# Mutating a minibinder against the ribonuclease P protein component

The target is the ribonuclease P protein component: MLPANNRLKNKKVFNDIFRYGKTFSNDVFMMKMTTARSGDATQFGFGVGLKFSKKATRRNKVKRWMREAVRKKIEKITPGHRVIFLANPKYPEEKLNLEIIQKNIDSLFKKAKIIQEE

The starting minibinder is: SYLERLKRSIERDLIIVFLKMFFPTEDDDDDSLDELDRKLERLFRRILRKLIELERREGPSEEFRRLKSSLKDLYQFYDPKRPDKRIARFIARQ

This is the structural model for those sequences.
Amino acid sequence: MLPANNRLKNKKVFNDIFRYGKTFSNDVFMMKMTTARSGDATQFGFGVGLKFSKKATRRNKVKRWMREAVRKKIEKITPGHRVIFLANPKYPEEKLNLEIIQKNIDSLFKKAKIIQEE
Amino acid sequence: SYLERLKRSIERDLIIVFLKMFFPTEDDDDDSLDELDRKLERLFRRILRKLIELERREGPSEEFRRLKSSLKDLYQFYDPKRPDKRIARFIARQ
């Protein structure tokens, strides 16, 4: 479960992300990101569309896994960003699991340079 | 002004495509994939027409390039089996 201060709560924020956001991608996800004013916790939204799966239960499960993957890394994420992760409809839905999702979300955090590395 | 309304109209259409692709509503869940594709293709062609008009009126401004980049990102992610030739050429051009 993602903490409330790390959730995108207002879909109007999607306009800002879409208009001004930087795009990072891999085989599994597209990530779009804007930088808000400093000091705010980084906020996340998750999109899984019909072309990925017609099964609403599957789409909701994938969103839940994506939220868990973010939650596991949240303390290492620099604050001040607004981020959406979007599932690539070309990636086979049957191959997705939490391990693959975690790996690919972590890779995008690294590409975007918003994760503290040890 | 007309140009500002045109830019906002392009933004609105881009947002509609984005939401249809990634945040389906109950009405969208009722659609077949073919119906979804037809709706998305209509929207993409409408965005193309508006972007061509914007470029004609003010040239390749910063706002134009930003809007075109958004179209490119969405269309590449959409990746239709039979790409619209005009859209593909427009995106590939500069």
């Amino acid at each position: 479960m993602l903490p409330a201060n790390n959730r995108l709560k207002n879909k109007k924020v999607f306009n800002d992300i879409f208009r001004y956001g930087k795009t990072f991608s891999n085989d599994v996800f597209m990530m779009k990101m804007t930088t808000a004013r400093s000091g705010d916790a980084t906020q996340f939204g998750f999109g899984v569309g019909l072309k990925f799966s017609k099964k609403a239960t599957r789409r909701n499960k994938v969103k839940r896994w994506m939220r868990e993957a973010v939650r596991k890394k949240i303390e290492k994420i620099t604050p001040g960003h607004r981020v959406i992760f979007l599932a690539n409809p070309k990636y086979p839905e049957e191959k997705l699991n939490l391990e693959i999702i975690q790996k690919n979300i972590d890779s995008l955090f690294k590409k975007a340079k918003i994760i503290q590395e040890e | 002004s007309y140009l500002e309304r045109l830019k906002r109209s392009i933004e609105r259409d881009l947002i509609i495509v984005f939401l249809k692709m990634f945040f389906p509503t109950e009405d969208d869940d009722d659609d077949s994939l073919d119906e979804l594709d037809r709706k998305l293709e209509r929207l993409f062609r409408r965005i193309l027409r508006k972007l061509i008009e914007l470029e004609r009126r003010e040239g390749p401004s910063e706002e134009f390039r930003r809007l075109k980049s958004s179209l490119k990102d969405l269309y590449q992610f959409y990746d239709p089996k039979r790409p619209d030739k005009r859209i593909a050429r427009f995106i590939a051009r500069q």

Every structure and outcome here comes from computational prediction, and none is measured in the lab.

1. Changing D to T at binder position 28 is predicted to be tolerated. In helix 2, the aspartate only grazes target L50, and threonine brushes L50, K54 and R59. Binder D29 and D31 lose their backbone hydrogen bonds to target K54, and D29 its salt bridge to target R59, at no evident cost. The starting design remains the current lead.

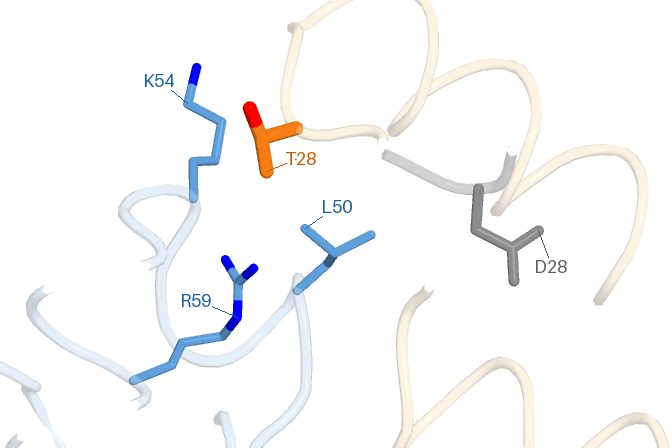
D to T at position 28, with the old binder overlaid on the new pose, the old side chain gray, the new one orange and target L50, K54 and R59 blue. These views use one predicted model apiece and draw its polar contacts as dashes; the text goes by what most predictions agree on, which may be fewer bonds.

2. Together, P to I at position 24 and D to N at position 31 are predicted to be damaging. In the current lead, these loop residues lie against target G49 and L50 (P24) and make a backbone hydrogen bond to target K54 (D31). The variant cannot be placed reliably on the target and is dropped. Losing proline's rigidity may unsettle the loop, but neither mutation can be blamed alone.

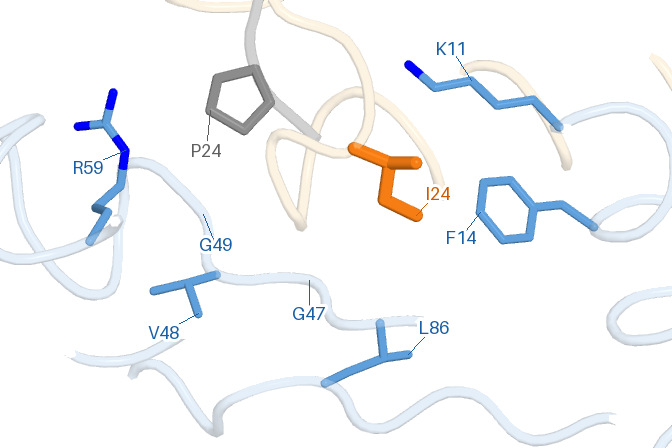
P to I at position 24, overlaid on the earlier pose near target F14, G47, V48 and G49.

3. D to E at position 29 is predicted to be advantageous, and this variant becomes the current lead. Either acid in this helix 2 position makes a backbone hydrogen bond to target K54 and a salt bridge with target R59, so the contacts do not explain the gain.

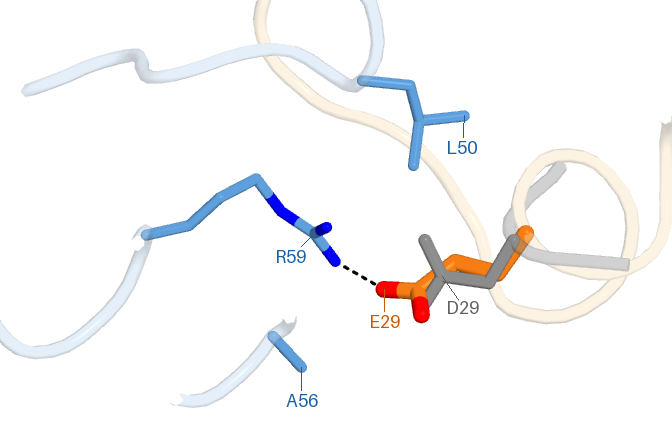
D to E at position 29, with target L50, A56 and R59.

4. In helix 4, Q to W at position 76 is predicted to be neutral. Glutamine skims target K90, whereas tryptophan makes a backbone hydrogen bond to it and rests against target M30 and N88. Contacts also shift around helix 1, where a backbone bond from binder M21 to target L50 replaces one from binder F22 to target V48. Gains and losses may cancel, and Q76 stays.

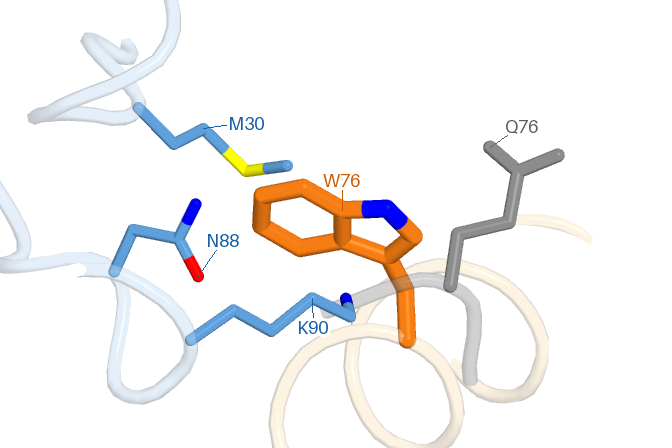
Q to W at position 76, with target M30, N88 and K90.

5. Swapping I to L at position 15 is predicted to be tolerated. These similarly sized hydrophobic residues both meet target N15 from helix 1. Some contacts fade elsewhere, including binder D73's hydrogen bond to target T23, without a clear penalty. The current lead keeps isoleucine.

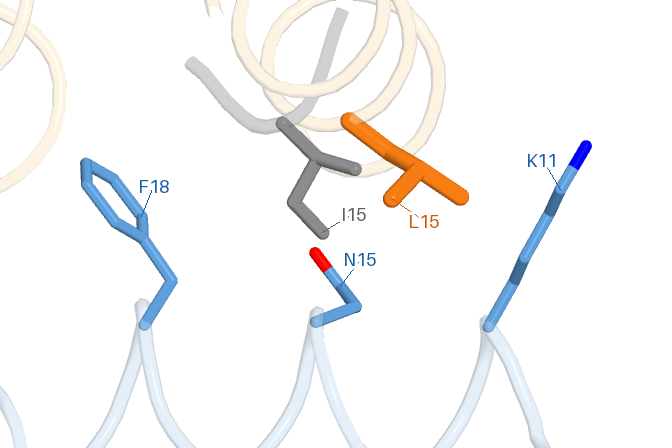
I to L at position 15, with target K11, N15 and F18.

6. F to M at position 77 is predicted to be advantageous and is carried forward. From helix 4, phenylalanine touches target M30, N88 and P89, and methionine keeps M30 and N88. Binder D73 now reaches target M30 too, while binder L33 loses contact with target K51. A flexible side chain may fit this patch more easily than a rigid ring.

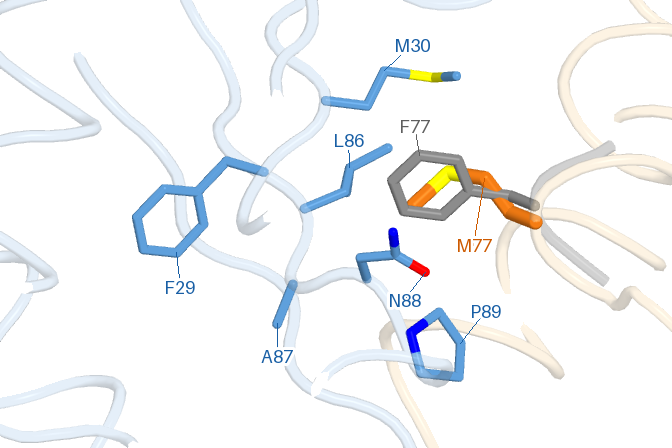
F to M at position 77, with target M30, L86, N88 and P89.

7. A charge reversal, D to K at position 37, is predicted to be damaging. The helix 3 aspartate forms a salt bridge with target K51, while lysine finds no lasting partner and probably repels it. Binder Y78 and D79 gain backbone hydrogen bonds to K51, apparently too little to compensate. D37 is retained.

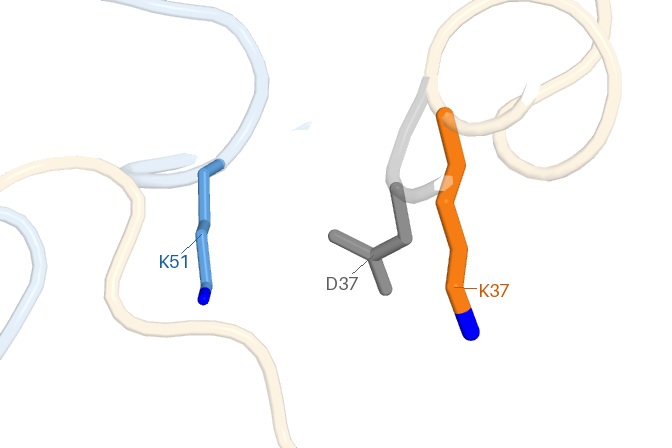
D to K at position 37, beside target K51.

8. F to L at position 23 is predicted to be damaging, so the current lead stands. This loop phenylalanine nestles among target F14, F46, G47 and L86, but leucine reaches only F14. Hydrophobicity alone seems insufficient where a broad aromatic ring can span the site.

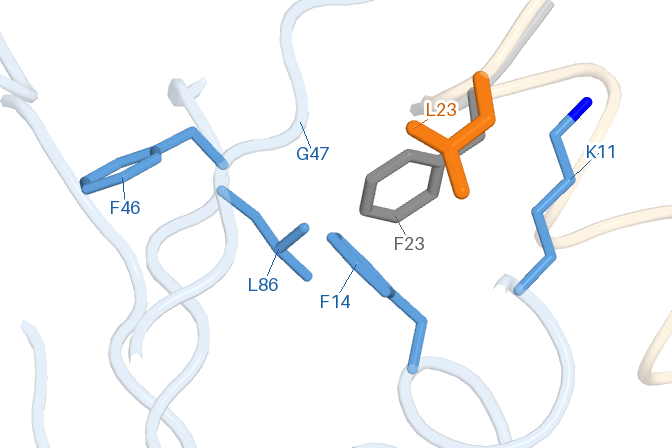
F to L at position 23, with target F14, F46, G47 and L86.

9. Combining L to Q at position 36 with D to A at position 79 is predicted to be severely damaging. In helix 3, leucine lies against target L50 and K51, while the polar glutamine keeps only L50. Loop residue 79 still touches target K90 but loses its negative charge, and binder D31 loses its backbone bond to target K54. Poorer packing and lost charge attraction could both contribute. Neither mutation is kept.

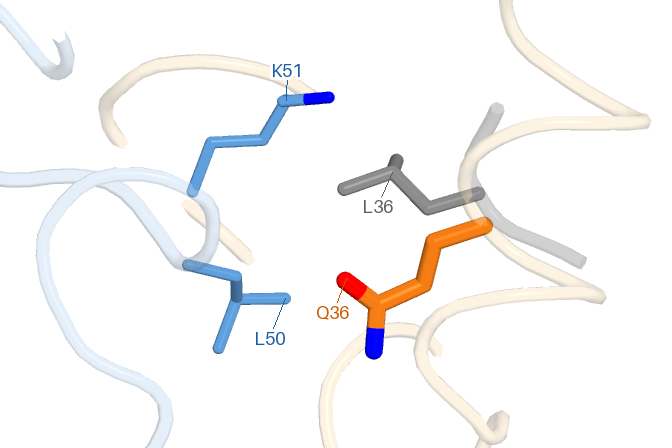
L to Q at position 36, with target L50 and K51.

10. The pair D to E at position 28 and L to M at position 36 is predicted to be damaging and is set aside. Residue 28 still only grazes target L50. Methionine, like glutamine before it, holds target L50 but loses K51. This suggests that leucine's branched shape matters, although neither variant isolates position 36.

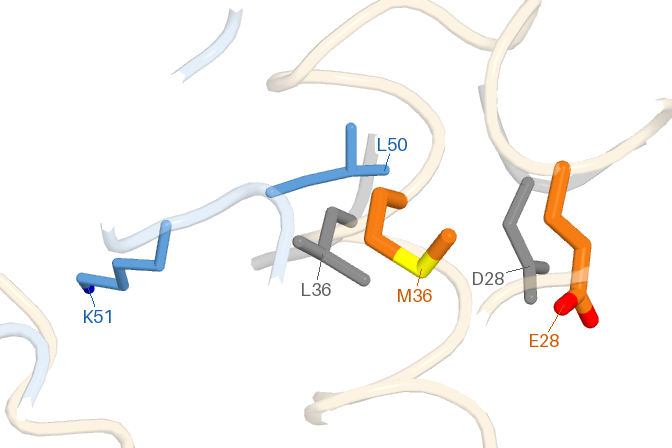
L to M at position 36 and D to E at position 28, with target L50 and K51.

11. L to S at position 67 is predicted to be strongly advantageous, and the variant takes over as the current lead. The helix 4 leucine has no stable target contact, whereas serine hydrogen bonds to target R19. That arginine also gains a salt bridge with binder E63, packing with binder R66 and a hydrogen bond with binder S70. A small polar residue plausibly makes room for it to settle against the helix.

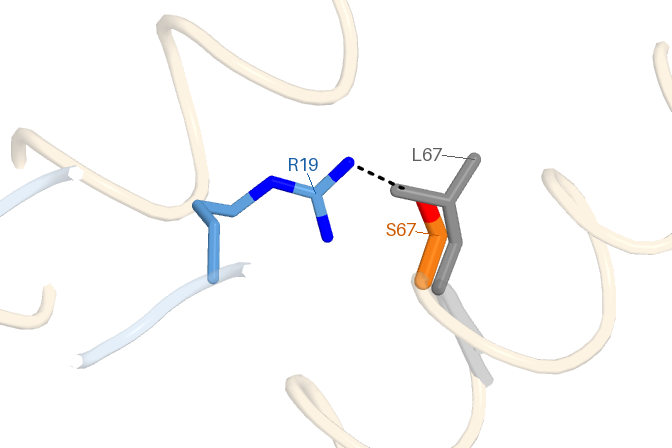
L to S at position 67, beside target R19.

12. Made together, L to N at position 19 and D to M at position 31 are predicted to be advantageous, and both join the current lead. In helix 1, asparagine turns a glancing contact with target N15 into a hydrogen bond. In the loop, methionine preserves the backbone bond to target K54. Pairing the two amides is an appealing explanation, but the credit cannot be divided.

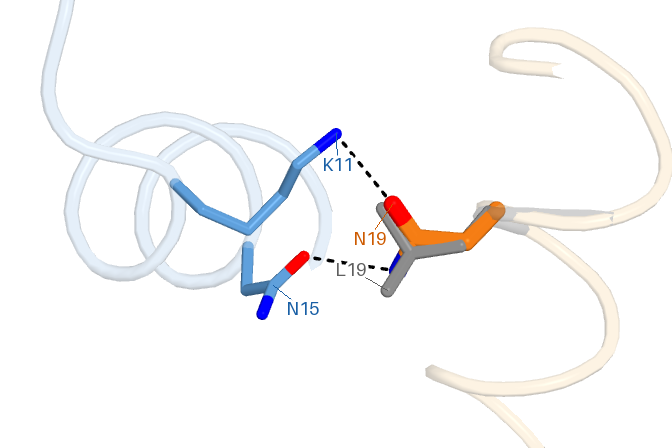
L to N at position 19, with target K11 and N15.

13. F to W at binder position 18 is predicted to be tolerated. Both rings reach from helix 1 to target F18, I84 and L86, and tryptophan adds a hydrogen bond to target N15. Meanwhile binder F23 loses target F46 and binder M77 loses target P89, a contact it has in the current lead. The larger ring seems to trade contacts for no net benefit, and phenylalanine stays.

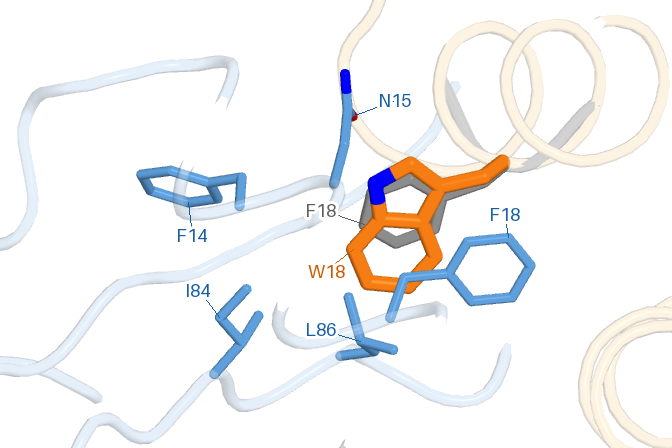
F to W at binder position 18, with target F14, N15, F18, I84 and L86.

14. Reverting E to D at position 29 is predicted to be neutral. The backbone bond to target K54 and the salt bridge with target R59 both survive. Glutamate remains in the current lead, but its earlier advantage may depend on the surrounding sequence.

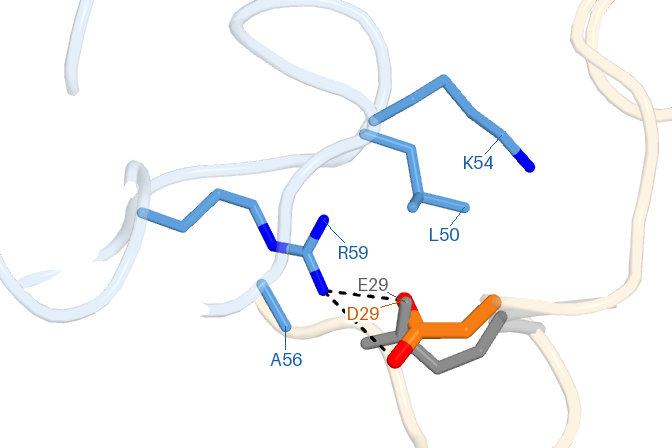
E to D at position 29, with target L50, K54, A56 and R59.

15. Y to F at position 78 is predicted to be tolerated, leaving the current lead unchanged. Either ring in this loop leans against target K51, so the tyrosine hydroxyl appears dispensable.

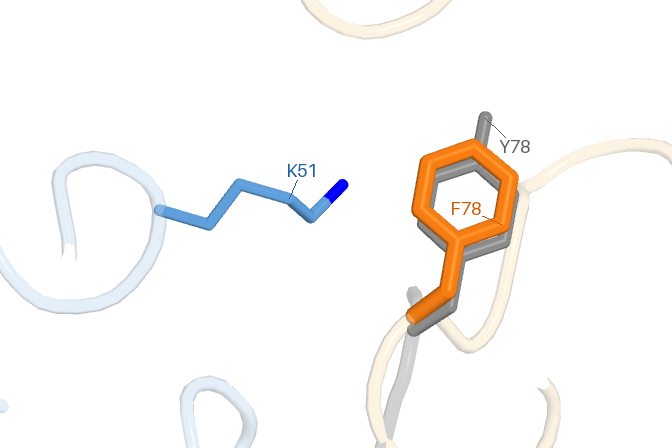
Y to F at position 78, beside target K51.

16. In helix 4, E to A at position 63 is predicted to be tolerated. Alanine gives up the salt bridge with target R19 and makes no persistent contact of its own. Binder R66, S67 and S70 may hold the arginine well enough without it. The mutation is not adopted.

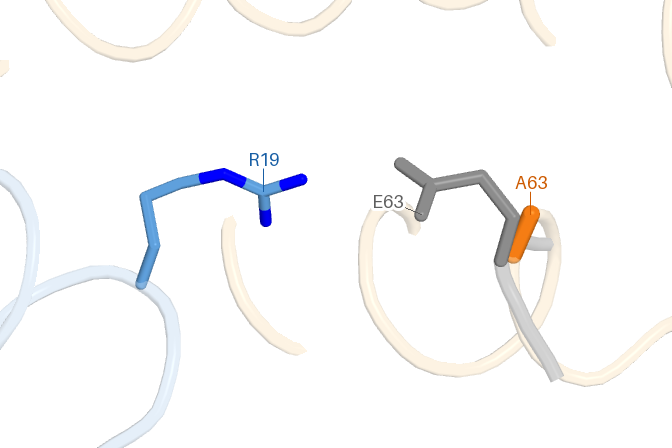
E to A at position 63, beside target R19.

17. Y to H at position 78 is predicted to be neutral. Histidine replaces tyrosine's packing against target K51 with hydrogen bonds, one involving backbone, while binder Q76 loses its backbone bond to target K90 and binder M77 loses target L86. Lysine has both a hydrocarbon stem and polar groups, which may explain why either arrangement serves. Y78 stays.

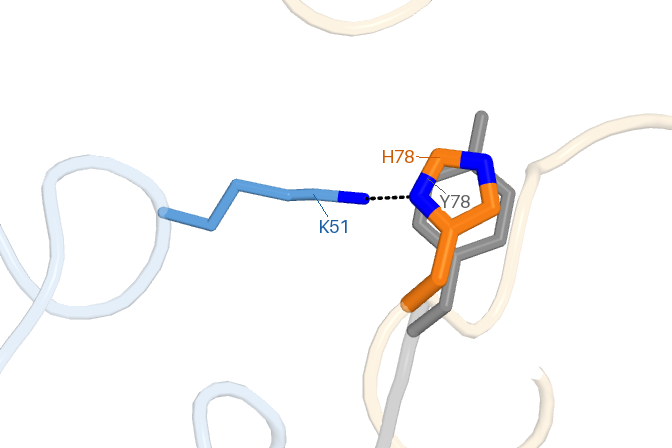
Y to H at position 78, beside target K51.

The best design overall is variant 12, which is predicted to be far better than the start. It carries L to N at position 19, D to E at 29, D to M at 31, L to S at 67 and F to M at 77.

Its sequence is: SYLERLKRSIERDLIIVFNKMFFPTEDDEDMSLDELDRKLERLFRRILRKLIELERREGPSEEFRRSKSSLKDLYQMYDPKRPDKRIARFIARQ

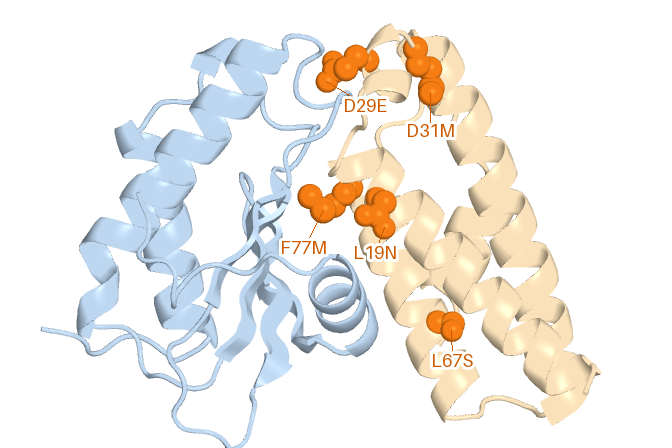
The final complex, with the target pale blue, the binder pale orange and side chains that differ from the start as orange spheres.

Against this target, the predictions favor an aromatic core of binder F18, F22 and F23, covering target F14, F18, F46, G47, I84 and L86. Position 18 also accepts tryptophan, while position 23 prefers phenylalanine to leucine. Methionine at 77 suits the patch around target M30 and N88, and leucines at 33 and 36 cover target L50 and K51.

Around that core, the predictions favor polar partners: a small hydrogen bonding residue, serine, at 67 for target R19, an acid at 37 for target K51 and either acid at 29 for target R59. Asparagine at 19, facing target N15, is favored in combination with methionine at 31. Binder positions 15, 28, 63, 76 and 78 accept the single substitutions tried. The changes to avoid, by these predictions, are a positive charge at 37 and a smaller aliphatic residue at 23. Replacing binder P24, L36 or D79 also looks risky, though that evidence comes only from paired mutations.